# Exploring a minibinder interface, change by change

The target is an X8 domain-containing protein from Acer, possibly just one domain of it.

Target sequence: MLQRKWCIAKNGTSDDLLQSNVDYACANGADCGPIQVDQACYYPNTNFNHASFAMNSYFHTVGAVPANCDFNNSGRVVFFDPSYHDCIYPSS

Starting minibinder sequence: DKGFKELMKFIKKILKKSKNPKKAELIEELLEKFLEQLKKIAGKKSPEELEEEIKEIIYYAFNAVGNEEISPSEAKELARYMLNYVLYQ

This is the structural model for those sequences.
């Protein structure tokens, strides 16, 4: 394994765009079950947290290349594992 | 050791402003985990690359976990502590 990468939301992305990113990712292949109420990635209940998980799930579903992390210039590829507690971000 | 203890002391100082202990605890946990990850790759990256990744880690931990406010000056100082720890252990 060379270097693992993830896609998360950029700092300062508007709530409207974060919500749009969730909707798009979930409609286009992301597994959005984990960001639902009482699921591992629900808490903290913020648009930033939910969008970052959904965007990353999309990123690794359709192909982990920079274009698939753009999300109208609101996504950023990172090289640290954003997982926490039982909320596991896919990375392959 | 003393570098790690000083870093954690600074993190806790920033987090004392938090009105939500659960959010503060998670931010601290994330920052500690990410420091451990960074130490594993520190020899493979330039100080400049590490600094950029540290900035992203700080941003993620504070925004993803609960939008705990961190001032730009606090973020810059935290990044300096984290970089020094990662480079010099």
């Amino acid at each position: 394994m060379l270097q693992r990468k993830w896609c998360i939301a950029k700092n300062g992305t508007s709530d409207d765009l974060l919500q749009s990113n969730v909707d798009y990712a979930c409609a286009n292949g992301a597994d959005c079950g984990p960001i639902q109420v009482d699921q591992a990635c629900y808490y903290p209940n913020t648009n930033f947290n939910h969008a970052s998980f959904a965007m990353n799930s999309y990123f690794h579903t359709v192909g982990a290349v920079p274009a698939n992390c753009d999300f109208n210039n609101s996504g950023r590829v990172v090289f640290f594992d954003p997982s926490y507690h039982d909320c596991i971000y896919p990375s392959s | 050791d003393k570098g790690f203890k000083e870093l954690m002391k600074f993190i806790k100082k920033i987090l004392k402003k938090s009105k939500n202990p659960k959010k503060a605890e998670l931010i601290e946990e994330l920052l500690e985990k990410f420091l451990e990850q960074l130490k594993k790759i520190a020899g493979k990256k330039s100080p400049e690359e590490l600094e950029e990744e540290i900035k992203e880690i700080i941003y993620y931990a504070f925004n993803a976990v609960g939008n705990e406010e961190i001032s730009p000056s606090e973020a810059k100082e935290l990044a300096r502590y984290m970089l020094n720890y990662v480079l010099y252990q």

Every structure and effect described here is a computed prediction, not a measurement.

## L30Q

What happens when Leu30, in helix 2 of the binder, becomes glutamine? Predicted binding is weaker than for the template, the best design so far, which is still the starting sequence. Leucine only grazes the target's Ser83 and Tyr84, yet the glutamine variant cannot be placed reliably on the target. A polar side chain may disturb packing that positions the helix.

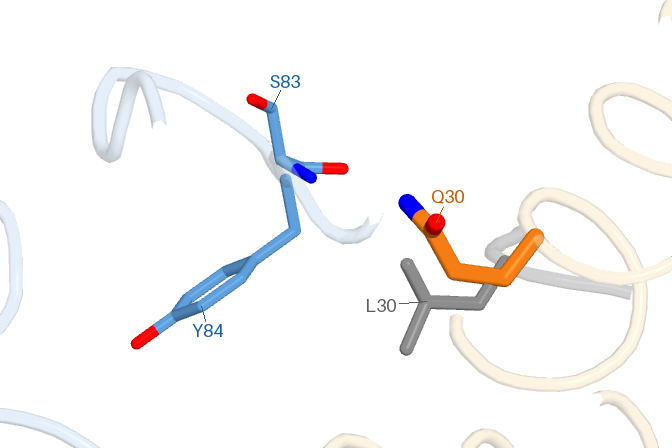
L30Q near target Ser83 and Tyr84, with the old side chain gray, the new one orange and target residues blue. In every panel, a dashed line is a polar contact in that particular model; some don't hold up in repeat predictions, and the text doesn't count them.

## E29T

Does threonine in place of the binder's neighboring Glu29 make a difference? The change is predicted to be neutral, and the template stays. Glutamate's hydrogen bond to target His85 disappears, as does the packing of binder Glu53 against target Phe79. Threonine forms no lasting contact, so that hydrogen bond appears dispensable.

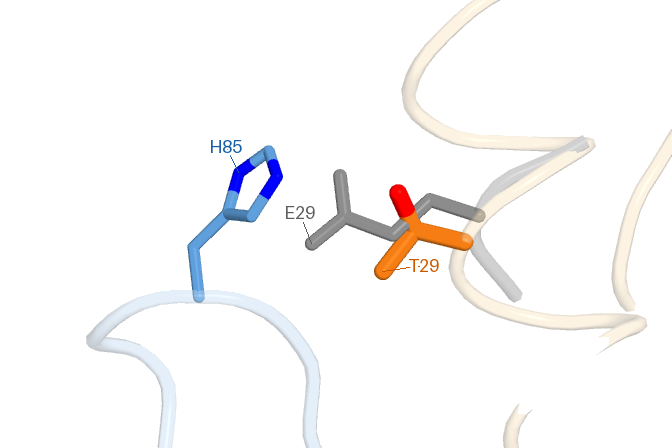
E29T beside target His85.

## I57F

How does phenylalanine fare in place of Ile57, in binder helix 3? It is predicted to be harmless, though it is not adopted. Both side chains rest against target Phe80, suggesting room for either hydrophobic shape. Elsewhere, the backbone of binder Ala64 gains a hydrogen bond to target Thr46, while some contacts with target Asp81, Pro82 and His85 are lost.

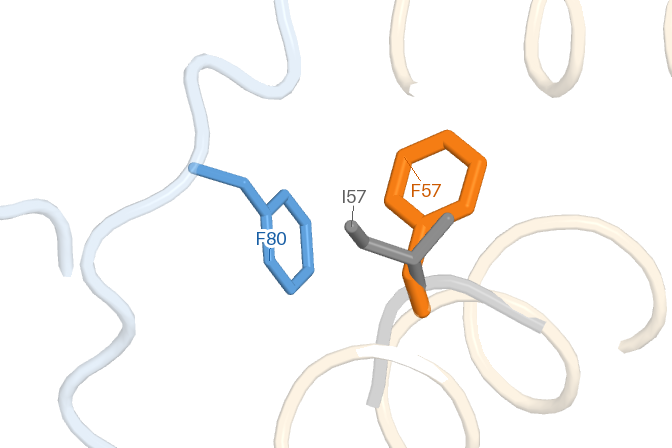
I57F beside target Phe80.

## L30T

What if the binder's Leu30 becomes threonine? This step underperforms the template in silico by a wide margin. Leucine's light touch on target Ser83 and Tyr84 gives way to an uncertain binding position. Threonine is polar, like glutamine, but also short and branched near the backbone, which may strain the helix.

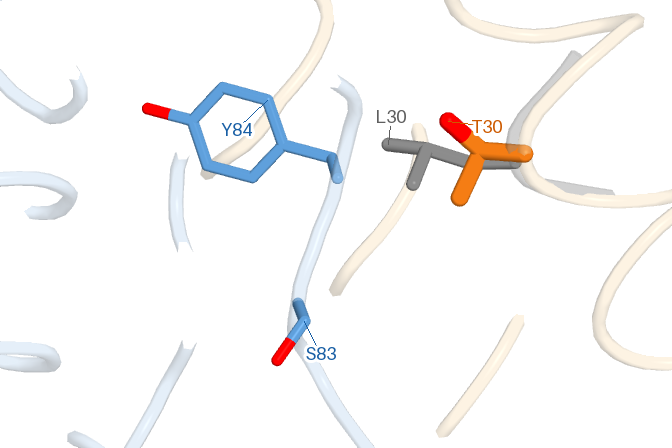
L30T near target Ser83 and Tyr84.

## E53D and E56R

What follows when binder helix 3 takes aspartate for Glu53 and arginine for Glu56? Predicted affinity is far lower, and the pair is dropped. In the template, Glu53 lies against target Phe79 and Glu56 forms a salt bridge with target Arg76. The variant has no dependable docked arrangement. Repulsion between the two arginines is plausible, but the shortening at position 53 could also contribute.

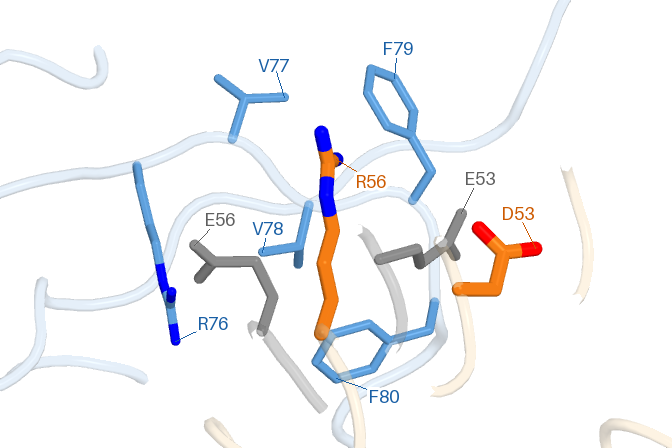
E53D and E56R along the target stretch from Arg76 to Phe80.

## L30V

How does valine compare with leucine at binder position 30? It is predicted to be harmful, so leucine remains. The slight contact with target Ser83 and Tyr84 is again replaced by an uncertain placement. Since valine is nonpolar, the substitutions here together suggest that leucine's length and helical preference matter along with its hydrophobicity.

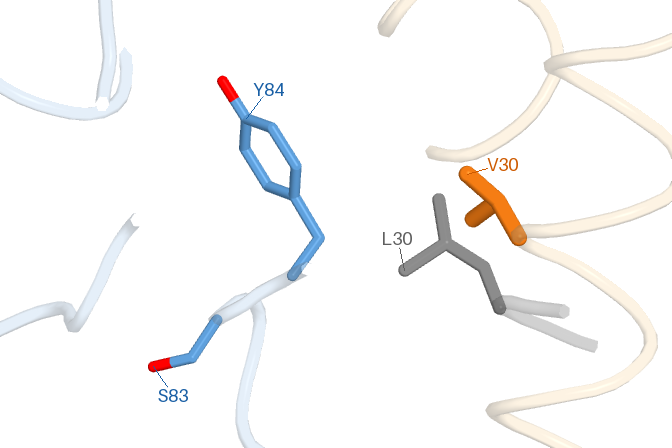
L30V near target Ser83 and Tyr84.

## Y59T

What comes of exchanging Tyr59, in binder helix 3, for threonine? Predicted binding is about the same, and the template keeps tyrosine. The ring touches target Asn11 and Phe48, whereas threonine reaches only Asn11. Binder Lys22 also picks up target Tyr43 as binder Leu26 leaves target His85. A ring at position 59 seems optional.

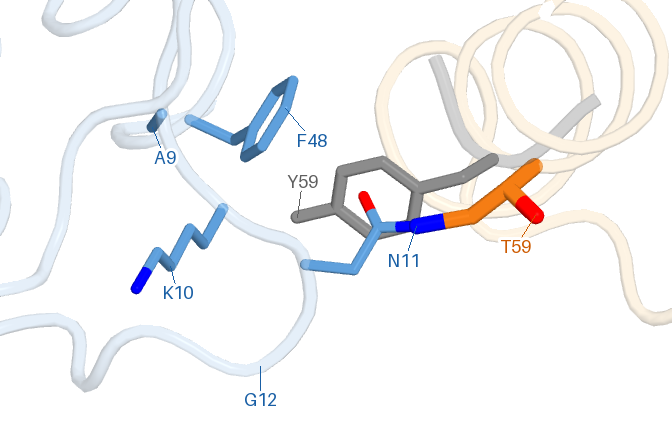
Y59T with target Ala9 through Gly12 and Phe48.

## F34R

What does arginine do in place of Phe34, in binder helix 2? The change is predicted to be strongly deleterious and is discarded. Phenylalanine sits against target Phe80 and Pro82, while the arginine variant finds no convincing fit. Those nonpolar rings probably make poor surroundings for a flexible, charged side chain.

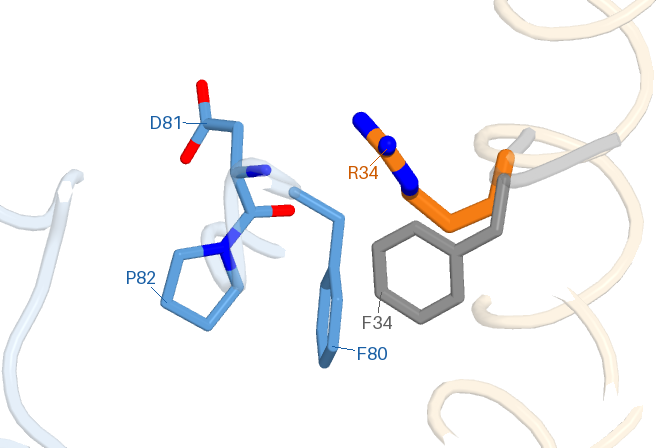
F34R near target Phe80, Asp81 and Pro82.

## Y60H

What happens when Tyr60, in binder helix 3, becomes histidine? The variant outperforms the template in silico and takes its place. Tyrosine contacts target Ile8, Phe48, Phe80 and Pro82, with a hydrogen bond to the Pro82 backbone. Histidine retains only Ile8, Phe48 and Phe80.

Meanwhile, binder Glu53 and Glu56 reach target Val78, and the binder's Ala64 backbone bonds to target Thr46, although helix 2 loses contacts with target Asp81 and His85. The smaller ring may let helix 3 settle more favorably.

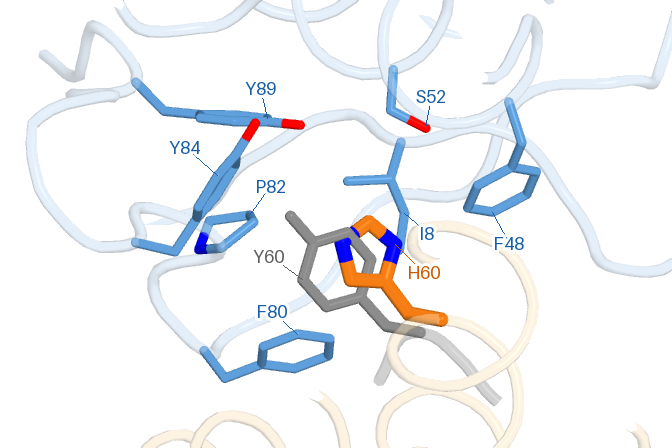
Y60H among target residues including Ile8, Phe48, Phe80 and Pro82.

## Y59N and N63Y

What if the binder's Tyr59 and Asn63 trade side chains along helix 3? Predicted binding is much weaker, so the swap is left behind. Position 59 touches target Asn11 either way. Asn63 hydrogen-bonds to that residue and leans on target Phe48, whereas Tyr63 merely rests against Asn11. Those losses may explain the drop, but this step does not separate the two changes.

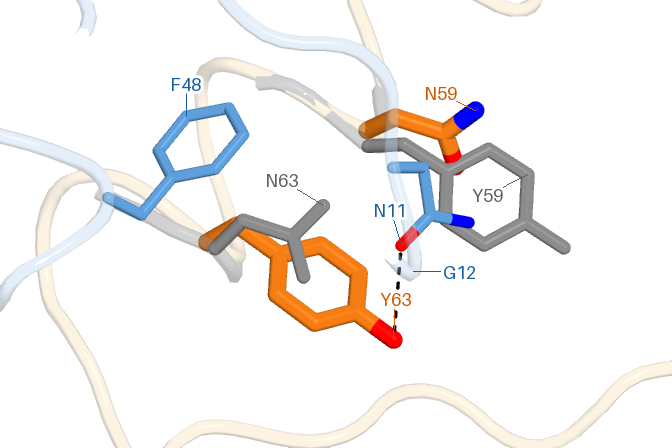
Y59N and N63Y near target Asn11, Gly12 and Phe48.

## K44E

How does the design respond to a charge reversal at Lys44, at the end of binder helix 2? Predicted affinity is higher, and K44E joins Y60H in the template. Lysine has no consistent partner on the target, but glutamate hydrogen-bonds to Gln3, whose amide suits a carboxylate.

Other contacts shift too. Binder His60 leaves target Phe48 and bonds to the target's Pro82 backbone, binder Ala64 meets target Tyr84, and target His85 exchanges its bond with binder Glu29 for packing with Leu26. The gain may reflect these adjustments as well as the new bond.

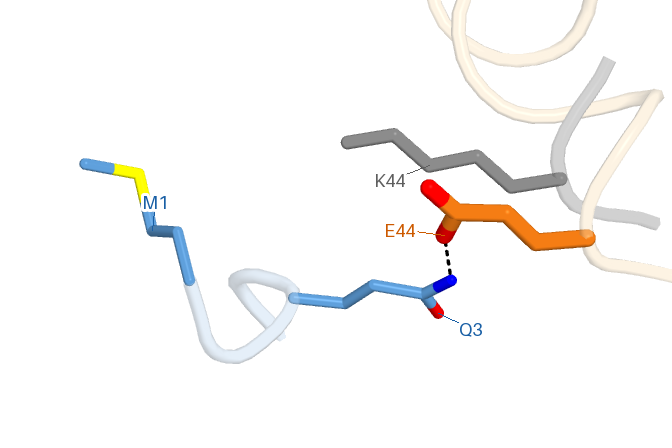
K44E near target Met1 and Gln3.

## K45F and H60I

What is the effect of phenylalanine at the binder's loop residue Lys45, combined with isoleucine at His60? The pair is predicted to be neutral and is not carried forward. Phe45 touches target Gln3 and Phe79 but lacks lysine's hydrogen bond to Gln3. Ile60 keeps target Ile8 and Phe80, gains Phe48, and loses Pro82 along with its backbone bond. Added packing may offset lost hydrogen bonds, though either change could mask the other.

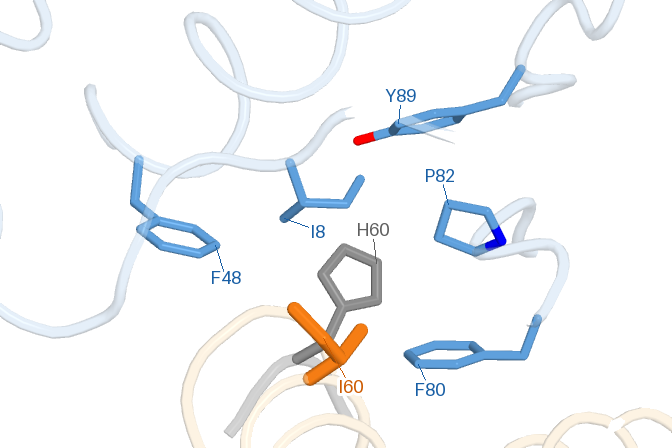
H60I among target Ile8, Phe48, Phe80, Pro82 and Tyr89.

## E56D

What does shortening Glu56 to aspartate do in binder helix 3? It is predicted to be deleterious, so glutamate stays. Glutamate lies against target Arg76 and Val78. Aspartate keeps both, adds Phe80 and forms a salt bridge with Arg76. Binder Glu53 also bonds to the target's Phe80 backbone, while binder Ala64 loses target Tyr84. These mostly richer contacts do not explain the result.

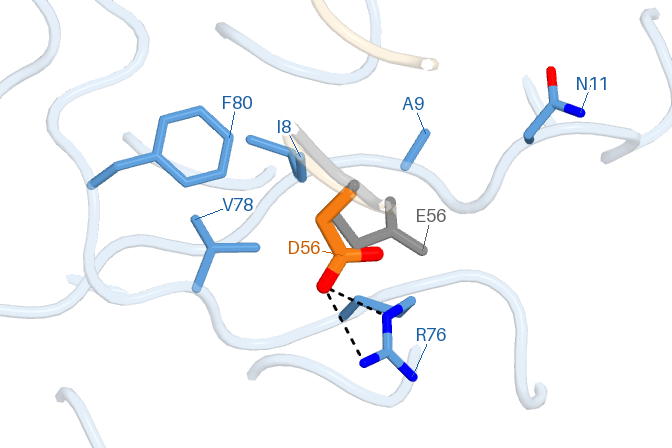
E56D with target residues including Arg76, Val78 and Phe80.

## L26T and E52Q

How does the binder fare with threonine for Leu26 in helix 2 and glutamine for Glu52 in helix 3? Together they are predicted to be beneficial, and both enter the template. Position 26 goes from packing against target His85 to skimming it, while position 52 goes from skimming target Arg76 to packing against it. Binder Glu53 loses touch with target Phe80. A neutral amide may sit better beside the binder's nearby glutamates, but neither change can be credited alone.

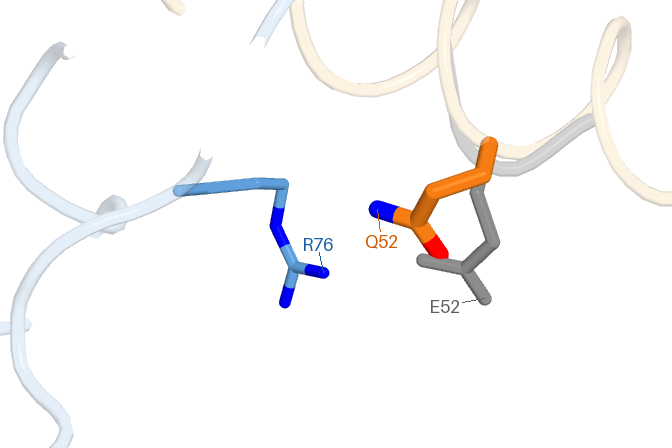
E52Q beside target Arg76.

## E53G

What if Glu53, in binder helix 3, becomes glycine? The variant underperforms in silico and is set aside. Glutamate lies across target Val78 and Phe79 and bonds to the Phe79 backbone, while glycine hardly reaches Phe79 or Phe80. Despite some new contacts elsewhere, binder Lys33 and Gln37 lose their bonds to the target backbone at Ser83 and Asp81. Glycine may both remove useful packing and loosen the helix.

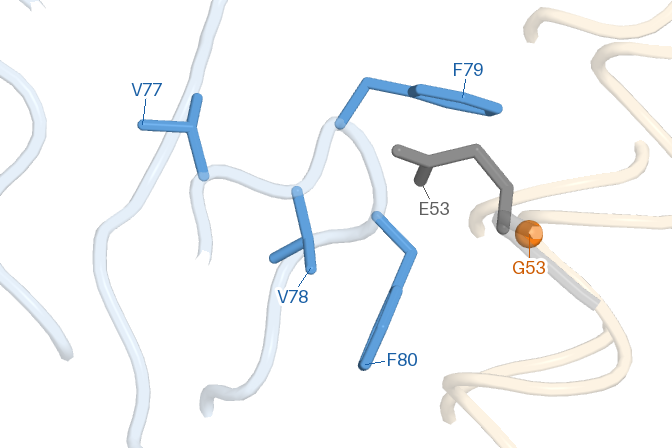
E53G along target Val77 through Phe80.

## I41V

Does it matter if Ile41, in binder helix 2, becomes valine? Predicted affinity is lower, and isoleucine is retained. It lightly brushes target Gln3 and Phe79, and valine brushes only Gln3. So faint a difference offers little explanation, though the missing carbon might affect packing within the binder.

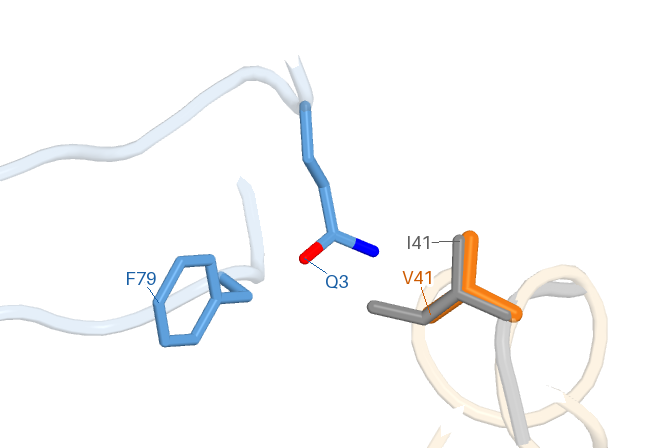
I41V near target Gln3 and Phe79.

## F34L

How does leucine perform in place of the binder's Phe34? Predicted binding is far weaker, leaving the template unchanged. Phenylalanine now spans target Phe80, Asp81 and Pro82, and with leucine no trustworthy complex emerges. Hydrophobicity alone seems insufficient at a site that may need a broad, flat ring.

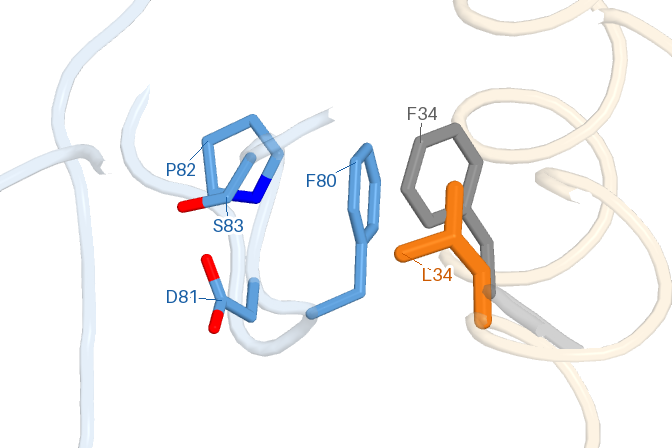
F34L along target Phe80 through Ser83.

## I57T

What happens with threonine at the binder's Ile57? This change is predicted to be very harmful and is not kept. Isoleucine presses against target Phe80, but the threonine variant's placement is unresolved. Given that phenylalanine is tolerated in the starting design, the position probably needs nonpolar bulk more than one exact shape.

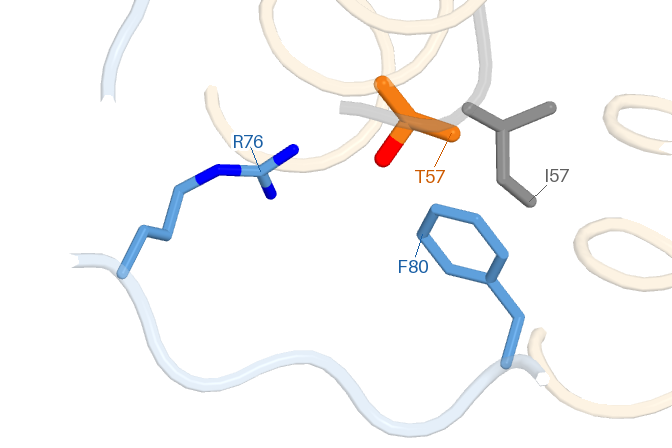
I57T near target Arg76 and Phe80.

## F34H

And what about histidine at the binder's Phe34? It greatly underperforms the template in silico, so phenylalanine stays. Histidine still meets target Phe80 and bonds to the Asp81 backbone, but no longer covers Pro82. Binder Lys33 and Gln37 lose their bonds to the target backbone, and binder Leu30 leaves target Tyr84. Alongside arginine and leucine, this suggests that the site prefers a side chain both aromatic and nonpolar.

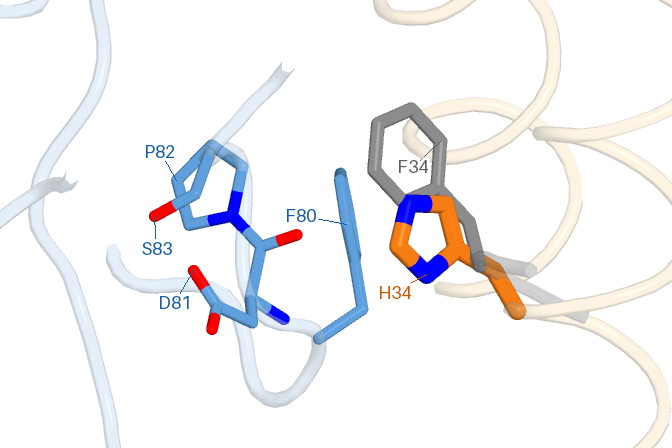
F34H along target Phe80 through Ser83.

## The design with L26T, K44E, E52Q and Y60H

The best design carries these four changes. It far outperforms the starting sequence in silico, and its interface is predicted with confidence.

Final sequence: DKGFKELMKFIKKILKKSKNPKKAETIEELLEKFLEQLKKIAGEKSPEELEQEIKEIIYHAFNAVGNEEISPSEAKELARYMLNYVLYQ

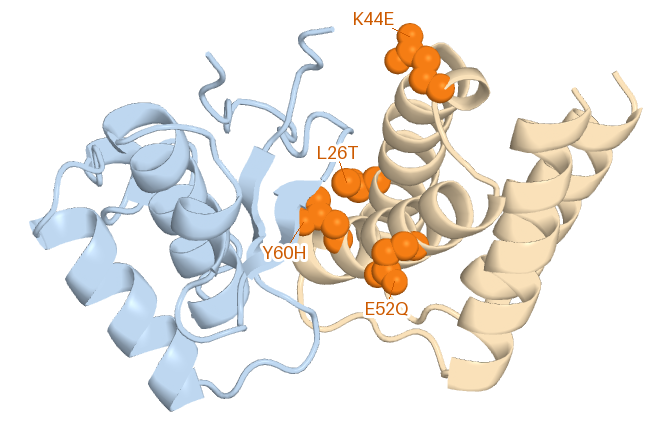
The whole final complex, with the target pale blue, the binder pale orange and side chains that differ from the start as orange spheres.

## What this target wants from a binder

The predictions favor a nonpolar center around target Phe80 and Pro82. The binder supplies it with phenylalanine at 34 and a bulky hydrophobic residue at 57. At binder position 60, histidine is preferred to tyrosine, and isoleucine is tolerated at least alongside K45F. Binder Leu30, which ends up against target Tyr84, and binder Ile41 are worth keeping even where their contacts look slight.

Around that center, the predictions favor polar side chains with enough reach. Binder Glu53 and Glu56 line target Arg76, Val78 and Phe79, while binder Glu44 bonds to target Gln3. Binder Gln52, beside target Arg76, is favored as a pair with binder Thr26. The binder's Lys33, Gln37 and Asn63 add hydrogen bonds to target Ser83, Asp81 and Asn11, respectively, though none is tested alone. Binder positions 29 and 59 each accept threonine.

The predictions argue against arginine, leucine or histidine at binder position 34, shorter or polar residues at 30, threonine at 57, and trimming the side chains at 41, 53 or 56. They also disfavor pairing E53D with E56R, or Y59N with N63Y.